Q: A helix phenylalanine with acidic residues nearby marks this site on a bacterial plasmid stabilization protein. How should I read changes to an antibody Fv designed against it?

Target: MRMIELLDAAEEDLARGAAFYASQSPGLGEYFLDALFSDIDSLLLYAGVHEEHHGFHRLLSRRFPFAIYYRADDEIIRVYAILDCRQAPGPLATRLSIPDE

Starting Fv: VH: EVQLVESGGGLVQPGGSLRLSCAASGFYMLYSNMNWVRQAPGKGLEWVGEIESKFFDYTTHYAESVKGRFTISRDDSKNSLYLQMNSLKTEDTAVYYCARGPGWGPGTIGFINQEYPWGQGTTVTVSS VL: DIVMTQTPLSLSVTPGQPASISCKSSQSLLDPYGRTYLNWVLQKPGQSPQRLIYEASKRESGVPDRFSGSGSGTDFTLKISRVEAEDVGVYYCMQYLSYTTFGQGTKLEIK

In silico complex, binder last:
């Protein structure tokens, strides 16, 4: 099976989301992380089937209004961003323009 | 394959200090909350405290019995957890375990953890 | 703090007979999204604790199906359908909804 790698920016996206939901209700931050990592782990089976947006595949979270942006090859699935679907398109396009190394 | 190994236990006098370490292997500790749990001789398990993962800004929480005397820290780059114990009392005598708490990571082992595993423990004896 | 209360605190069972351990929490362990934050842990003599049941009813990998967990909210039960000699030890319920607290433990012995 392919490996999943979260880039640092995607890990920080998750931290921001978890902090936001933790401030709303006890246990909600943990529930958010459980939901989002469940969605991320689904990529072990389904990477590559999702619609592309700005050169990245976009997986919509099942339980939260978030989108997971990733690229995949035969060996590695890389998650670049995990963003609130309710954000304005401009900031989203800027985030997805992160250069390749 | 997942292992937690505690160290640093020993004999110390009341009022003294001791620092325990926990080395994690087989998983990336950065994705998990981490816990210290203790067991006094012939007694049950008692939670000592936790330090949360990066996702919760490494926030610490302590049992009332140790609050203000014990400090939990972590170094995710070394995959290590620490317990600094100050102002030790005879009632702190116990075997101390580190334990992996709830954590979330990419499917490196294919599961999302609630609390597990436990280390083998390190013994702290506070006696004059 | 959420207080966890186990009964009985000691249990002596003839091999092959069933055993049942009760655990009550001082407040609900169910979060608003349907998760139950209750584990059962076994400490065999001379060993570190190990998880048997998570989320009240889910068996850990490698745990025999004679172990089952049930309950929700504040009342939980661990059942062993047929006790074997290897089941001796101290059983703890624990909650992890708000920090962590353990029940007092139930010592299981063979008659």
């Amino acid at each position: 099976m392919r490996m999943i790698e979260l880039l640092d920016a995607a890990e920080e996206d998750l931290a921001r989301g978890a902090a936001f939901y933790a401030s709303q209700s006890p246990g909600l931050g943990e529930y958010f992380l459980d939901a989002l990592f469940s969605d991320i782990d689904s990529l072990l089976l389904y990477a590559g089937v999702h619609e592309e947006h700005h050169g990245f595949h976009r997986l919509l979270s099942r339980r939260f209004p978030f989108a997971i942006y990733y690229r995949a090859d035969d060996e590695i699935i890389r998650v670049y961003a995990i963003l609130d679907c309710r954000q304005a398109p401009g900031p989203l396009a800027t985030r997805l323009s992160i250069p390749d190394e | 394959e997942v292992q937690l190994v505690e160290s640093g236990g020993g004999l110390v006098q009341p009022g003294g200090s001791l620092r325990l370490s926990c080395a994690a292997s087989g998983f990336y500790m950065l994705y998990s909350n981490m816990n210290w749990v203790r067991q006094a001789p012939g007694k049950g398990l008692e939670w000592v405290g936790e330090i949360e993962s990066k996702f919760f800004d490494y926030t610490t929480h302590y049992a009332e019995s140790v609050k203000g005397r014990f400090t939990i820290s972590r170094d995710d780059s070394k995959n290590s957890l620490y317990l600094q114990m100050n102002s030790l009392k005879t009632e702190d005598t116990a075997v101390y375990y580190c334990a992996r708490g709830p954590g979330w990571g990419p499917g490196t082992i294919g599961f999302i953890n609630q609390e597990y595993p436990w280390g083998q423990g390190t013994t702290v004896t506070v006696s004059s | 703090d959420i207080v966890m209360t186990q009964t009985p605190l000691s249990l002596s069972v003839t091999p092959g007979q069933p055993a049942s351990i009760s655990c009550k929490s001082s407040q609900s362990l169910l979060d608003p999204y349907g998760r139950t934050y209750l584990n059962w842990v076994l400490q065999k003599p001379g060993q570190s604790p190990q998880r048997l049941i998570y989320e009240a009813s889910k068996r850990e990998s490698g745990v025999p199906d004679r172990f089952s967990g049930s309950g929700s909210g504040t009342d939980f039960t661990l059942k062993i359908s047929r006790v074997e000699a290897e089941d001796v030890g101290v059983y703890y319920c624990m909650q992890y909804l708000s920090y962590t607290t353990f029940g007092q433990g139930t010592k299981l012995e063979i008659k």

A: The structures and binding effects are all computed, not measured, and may be mistaken. H: and L: mark the antibody's heavy and light chains, each numbered sequentially; target residues have no prefix. Each mutant is built on and compared with the incumbent, the best design so far.

Q: H:Y31 hydrogen-bonds to E11. Is H:Y31W affinity-enhancing, affinity-reducing or affinity-neutral?

A: Affinity-reducing, by prediction. The mutant has no reliable pose, so contacts cannot explain the loss.

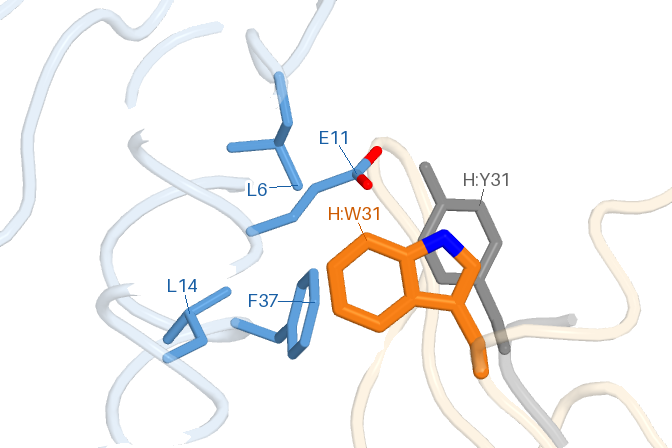
H:Y31W near L6, E11, L14 and F37, with the old side chain gray, the new one orange and target residues blue. Only one of the repeated predictions is pictured each time, with dashes for its possible hydrogen bonds; the text goes by what most predictions agree on, which may be fewer bonds.

Q: H:F55 in CDR-H2 lies against E11, L14, A15, L33 and F37, and H:W104 in CDR-H3 against E30, L33, D34 and F37. True or false: H:F55M + H:W104L would outperform the incumbent.

A: False, it is predicted to underperform. Its placement is uncertain, though removing both aromatic side chains plausibly costs packing.

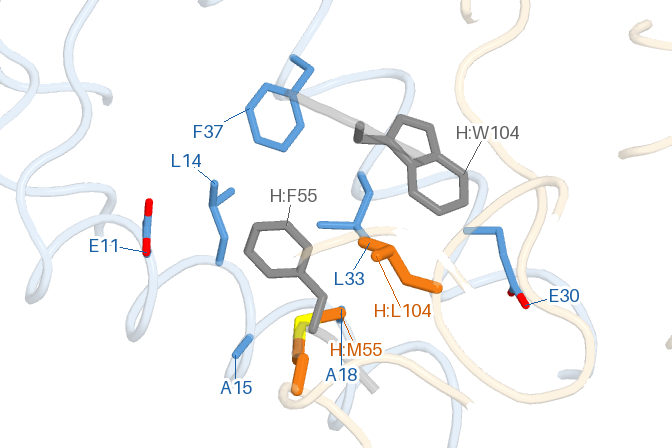
H:F55M + H:W104L laid onto the earlier pose, near L14, E30, L33 and F37.

Q: H:Y31 bonds to E11, while H:G105 grazes F37 and D41. Would H:Y31F + H:G105D mature affinity?

A: No, it erodes predicted affinity. Phenylalanine lacks the bonding hydroxyl, but with no dependable structure the cause stays open.

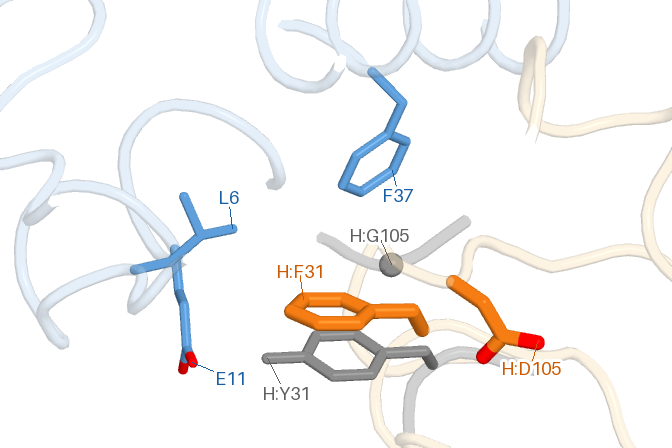
H:Y31F + H:G105D with L6, E11 and F37.

Q: H:F56 rests on A18, G29, E30 and L33, sharing the last two with H:W104. Does H:F56Y + H:W104Y bring stronger binding?

A: No, computed binding weakens, and the starting design remains the incumbent. Hydroxyls may suit this patch poorly, but no trustworthy pose supports that guess.

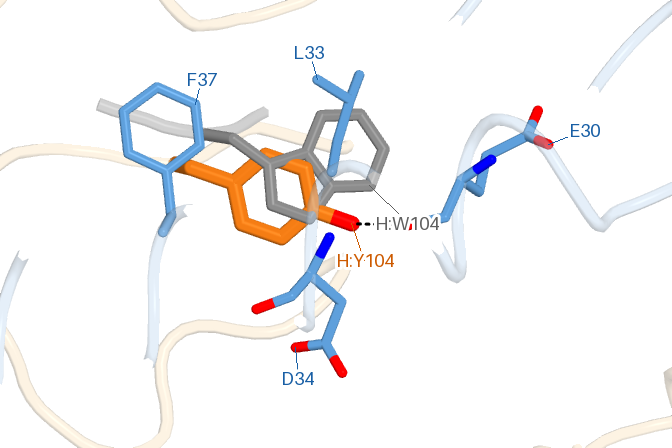
H:W104Y with E30, L33, D34 and F37.

Q: In CDR-H3, H:P102 has no lasting target contact, and H:G105 skims F37 and D41. I need a binder at least as good as the incumbent. Does H:P102R + H:G105D clear that bar?

A: Yes, it is predicted to surpass it, and both changes carry forward. H:R102 meets E30, while H:D105 still only skims its neighbours. H:W104 trades packing on D34 for a hydrogen bond, and H:P106 reaches F37. The loop may sit better, though neither change can be credited alone.

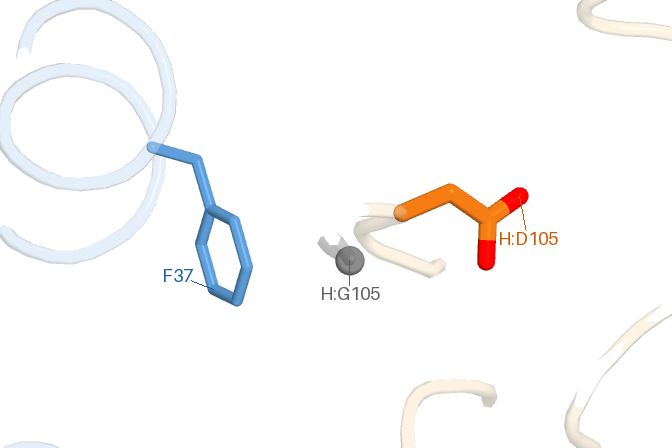
H:G105D beside F37.

Q: H:R102 now leans on E30. Would H:R102H be preferred over the incumbent?

A: No, neither is predicted to bind better, so arginine stays. Histidine merely brushes D34, suggesting that the E30 contact is dispensable.

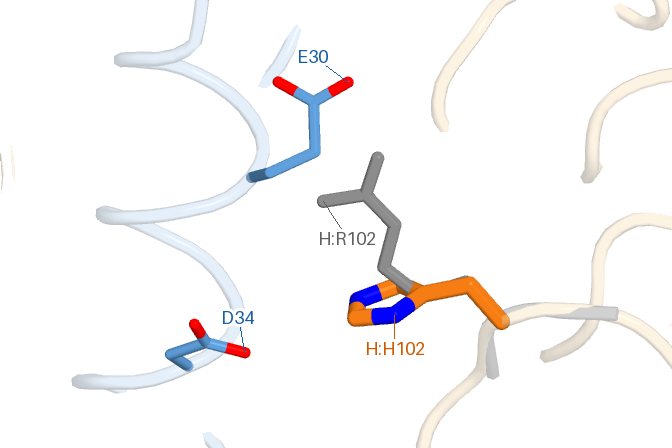
H:R102H with E30 and D34.

Q: H:L30 in CDR-H1 scarcely reaches E11. How would you categorise H:L30K?

A: Affinity-enhancing in the model, making it the incumbent. Lysine lies along E11 and forms a salt bridge with it, and H:W104 regains packing against D34. Pairing opposite charges probably explains the gain.

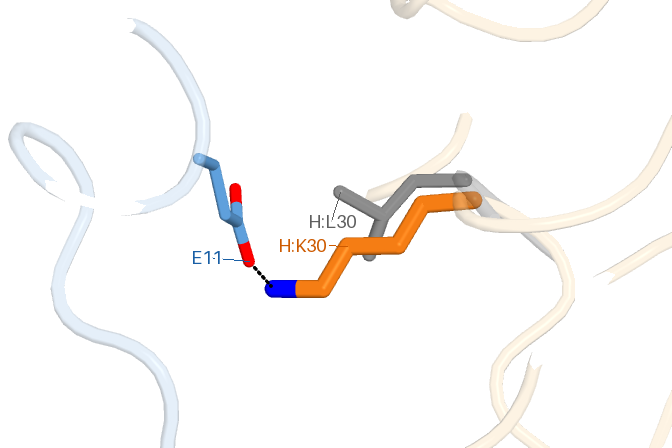
H:L30K beside E11.

Q: Here H:R102 contacts E30 and salt-bridges D34, while H:P106 covers I4, L6 and F37. True or false: H:R102H + H:P106I would outperform the incumbent.

A: False, the two are predicted to tie, and neither change is kept. Histidine has no stable contact, while isoleucine covers the same nonpolar patch as proline. H:W104's packing on D34 and H:G107's backbone bond to D41 disappear, apparently at little net cost.

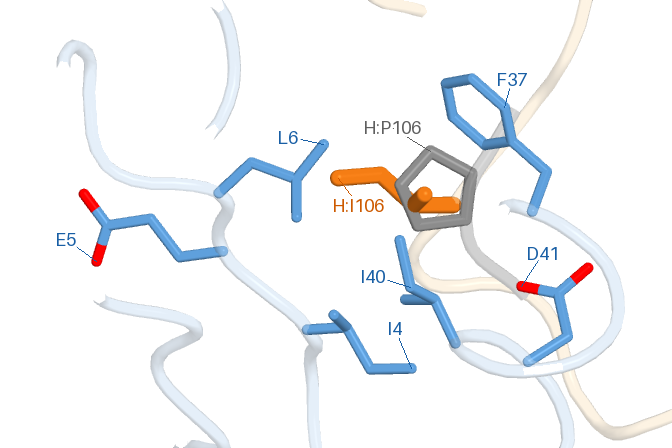
H:P106I with I4, L6, F37, I40 and D41.

Q: H:G107 makes that backbone bond, and L:P32 in CDR-L1 has no persistent contact. Would H:G107W + L:P32V be affinity-maturing?

A: No, modelled affinity erodes. Tryptophan meets M3 instead of D41, and valine stays unengaged. H:W104 gives up E30, L33 and its D34 bond for L6 and a bond to D41. Bulk replacing glycine may rearrange the loop, although the light-chain change could contribute.

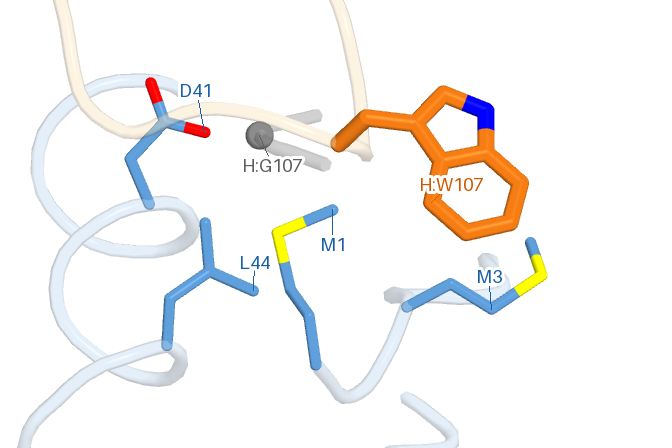
H:G107W with M1, M3, D41 and L44.

Q: H:Y28 grazes M3, and H:F55 sits among E11, L14, A15, L33 and F37. Does H:Y28D + H:F55N strengthen binding?

A: No, predicted binding weakens greatly. The pose shifts, aspartate finds no steady partner, and asparagine keeps only A15. H:Y31 loses packing on L6, as does H:W104 on D34. A small polar amide probably cannot replace a ring in this largely hydrophobic spot, but the changes are not separated.

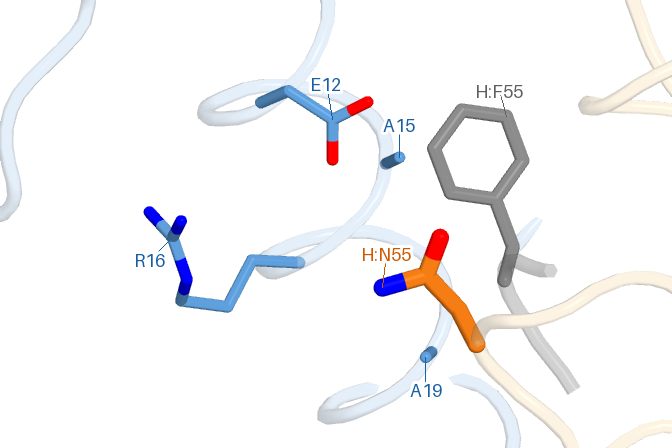
H:F55N near E12, A15, R16 and A19, with the old binder laid onto the new pose.

Q: H:Y31 touches L6, E11 and F37 and hydrogen-bonds to E11; H:P106 covers I4, L6 and F37. Is H:Y31F + H:P106V at least as good as the incumbent?

A: Yes, it matches it in prediction, without replacing it. Valine preserves proline's contacts. Phenylalanine keeps L6 and E11 but loses F37 and the hydrogen bond, and H:W104 loses packing on D34. The hydroxyl seems optional in this background.

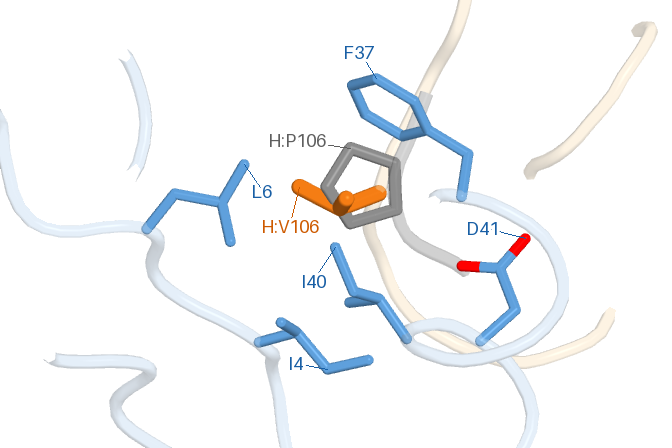
H:P106V with I4, L6, F37, I40 and D41.

Q: H:F56 rests on A18, G29, E30 and L33, and L:Y33 in CDR-L1 on G27 and Y31. Would H:F56Y + L:Y33K be preferred?

A: No, the incumbent is expected to bind better. H:Y56 retains only L33. L:K33 touches Y31 and salt-bridges D34, but D34 loses its bonds to H:W104 and L:R35. Lysine may be displacing existing partners, and the thinner packing could also matter.

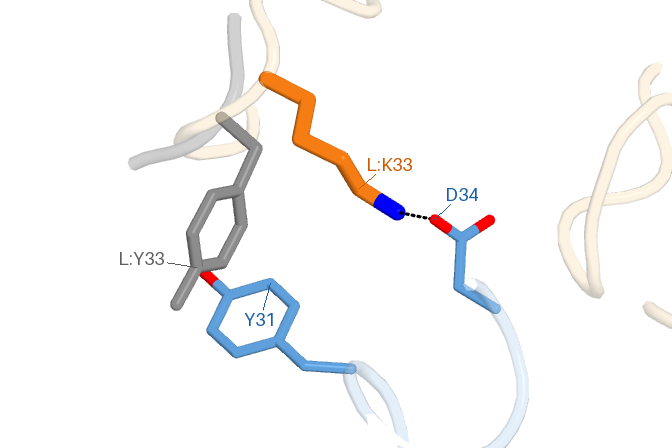
L:Y33K near Y31 and D34, with the old binder laid onto the new pose.

Q: H:F55 contacts E11 as well as L14, A15, L33 and F37. Which category fits H:F55Y?

A: Affinity-reducing, as computed. Tyrosine keeps the nonpolar contacts but loses E11, while H:Y31 stops packing on L6 and H:W104 on D34. Even an added hydroxyl seems hard to accommodate here.

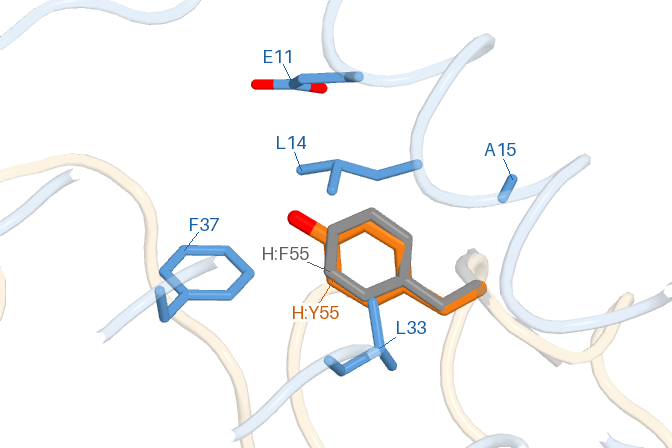
H:F55Y with E11, L14, A15, L33 and F37.

Q: Neither H:M29 in CDR-H1 nor L:Y99 in CDR-L3 steadily touches the target. True or false: H:M29F + L:Y99P would outperform the incumbent.

A: True, it is predicted to, and both changes are kept. Neither new residue engages the target, but H:Y28 gains a hydrogen bond to the I4 backbone, while H:W104 loses packing on D34. An indirect effect on loop shape is possible; the contacts do not settle it.

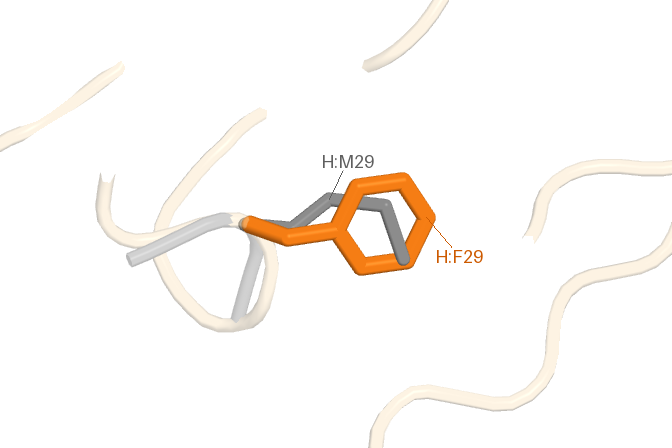
H:M29F, with no target residue close enough to draw.

Q: H:F55 still spans E11, L14, A15, L33 and F37, and L:R35 lies against D34 in a salt bridge. Would H:F55V + L:R35H mature affinity?

A: No, predicted affinity falls sharply. Valine reaches only L14 and L33, histidine has no steady contact, and H:F56 leaves A18 and G29. H:R102 gains a salt bridge to E30, H:T108 gains a backbone bond to D41, and H:E52 no longer sits by the like-charged E30. The lost packing and D34 bridge probably outweigh these benefits.

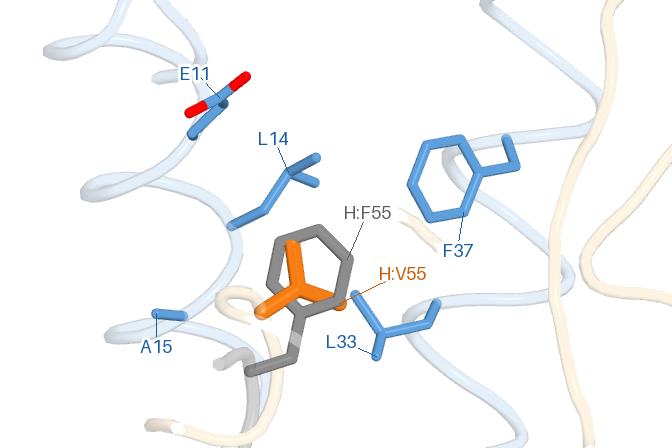
H:F55V with E11, L14, A15, L33 and F37.

Q: Which design is best overall?

A: The one carrying H:M29F + H:L30K + H:P102R + H:G105D + L:Y99P. It is predicted to bind far better than the start, with a confidently modelled interface.

Its sequence: VH: EVQLVESGGGLVQPGGSLRLSCAASGFYFKYSNMNWVRQAPGKGLEWVGEIESKFFDYTTHYAESVKGRFTISRDDSKNSLYLQMNSLKTEDTAVYYCARGRGWDPGTIGFINQEYPWGQGTTVTVSS VL: DIVMTQTPLSLSVTPGQPASISCKSSQSLLDPYGRTYLNWVLQKPGQSPQRLIYEASKRESGVPDRFSGSGSGTDFTLKISRVEAEDVGVYYCMQYLSPTTFGQGTKLEIK

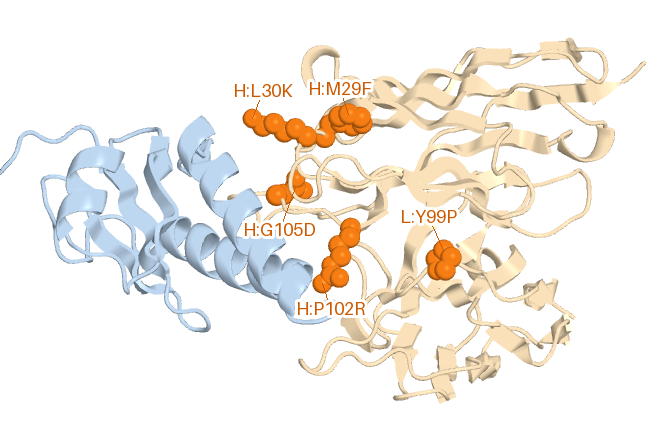
The whole final complex, target pale blue and binder pale orange, with side chains that differ from the start as orange spheres.

Q: What does this target want from a binder?

A: The predictions favor an aromatic core of H:F55, H:F56 and H:W104 over the helical surface around L33 and F37, with positive charges meeting the surrounding acids. H:K30 and H:K54 pair with E11, and L:R35 and H:R102 with D34, although histidine does as well at H:102.

Toward the edges, H:106 takes proline, valine or isoleucine against I4, L6 and F37. H:Y31 meets E11 and F37, H:Y28 and H:G107 bond to I4 and D41 respectively, H:I109 covers L44, and L:Y33 covers L28 and Y31. Loop residues outside the interface can matter too.

The predictions disfavor tyrosine at H:55 and tryptophan at H:31. On the weaker evidence of paired changes, they also argue against smaller residues at H:55 or H:104, tyrosine at H:56, bulk at H:107, and disturbing the salt bridge between L:R35 and D34.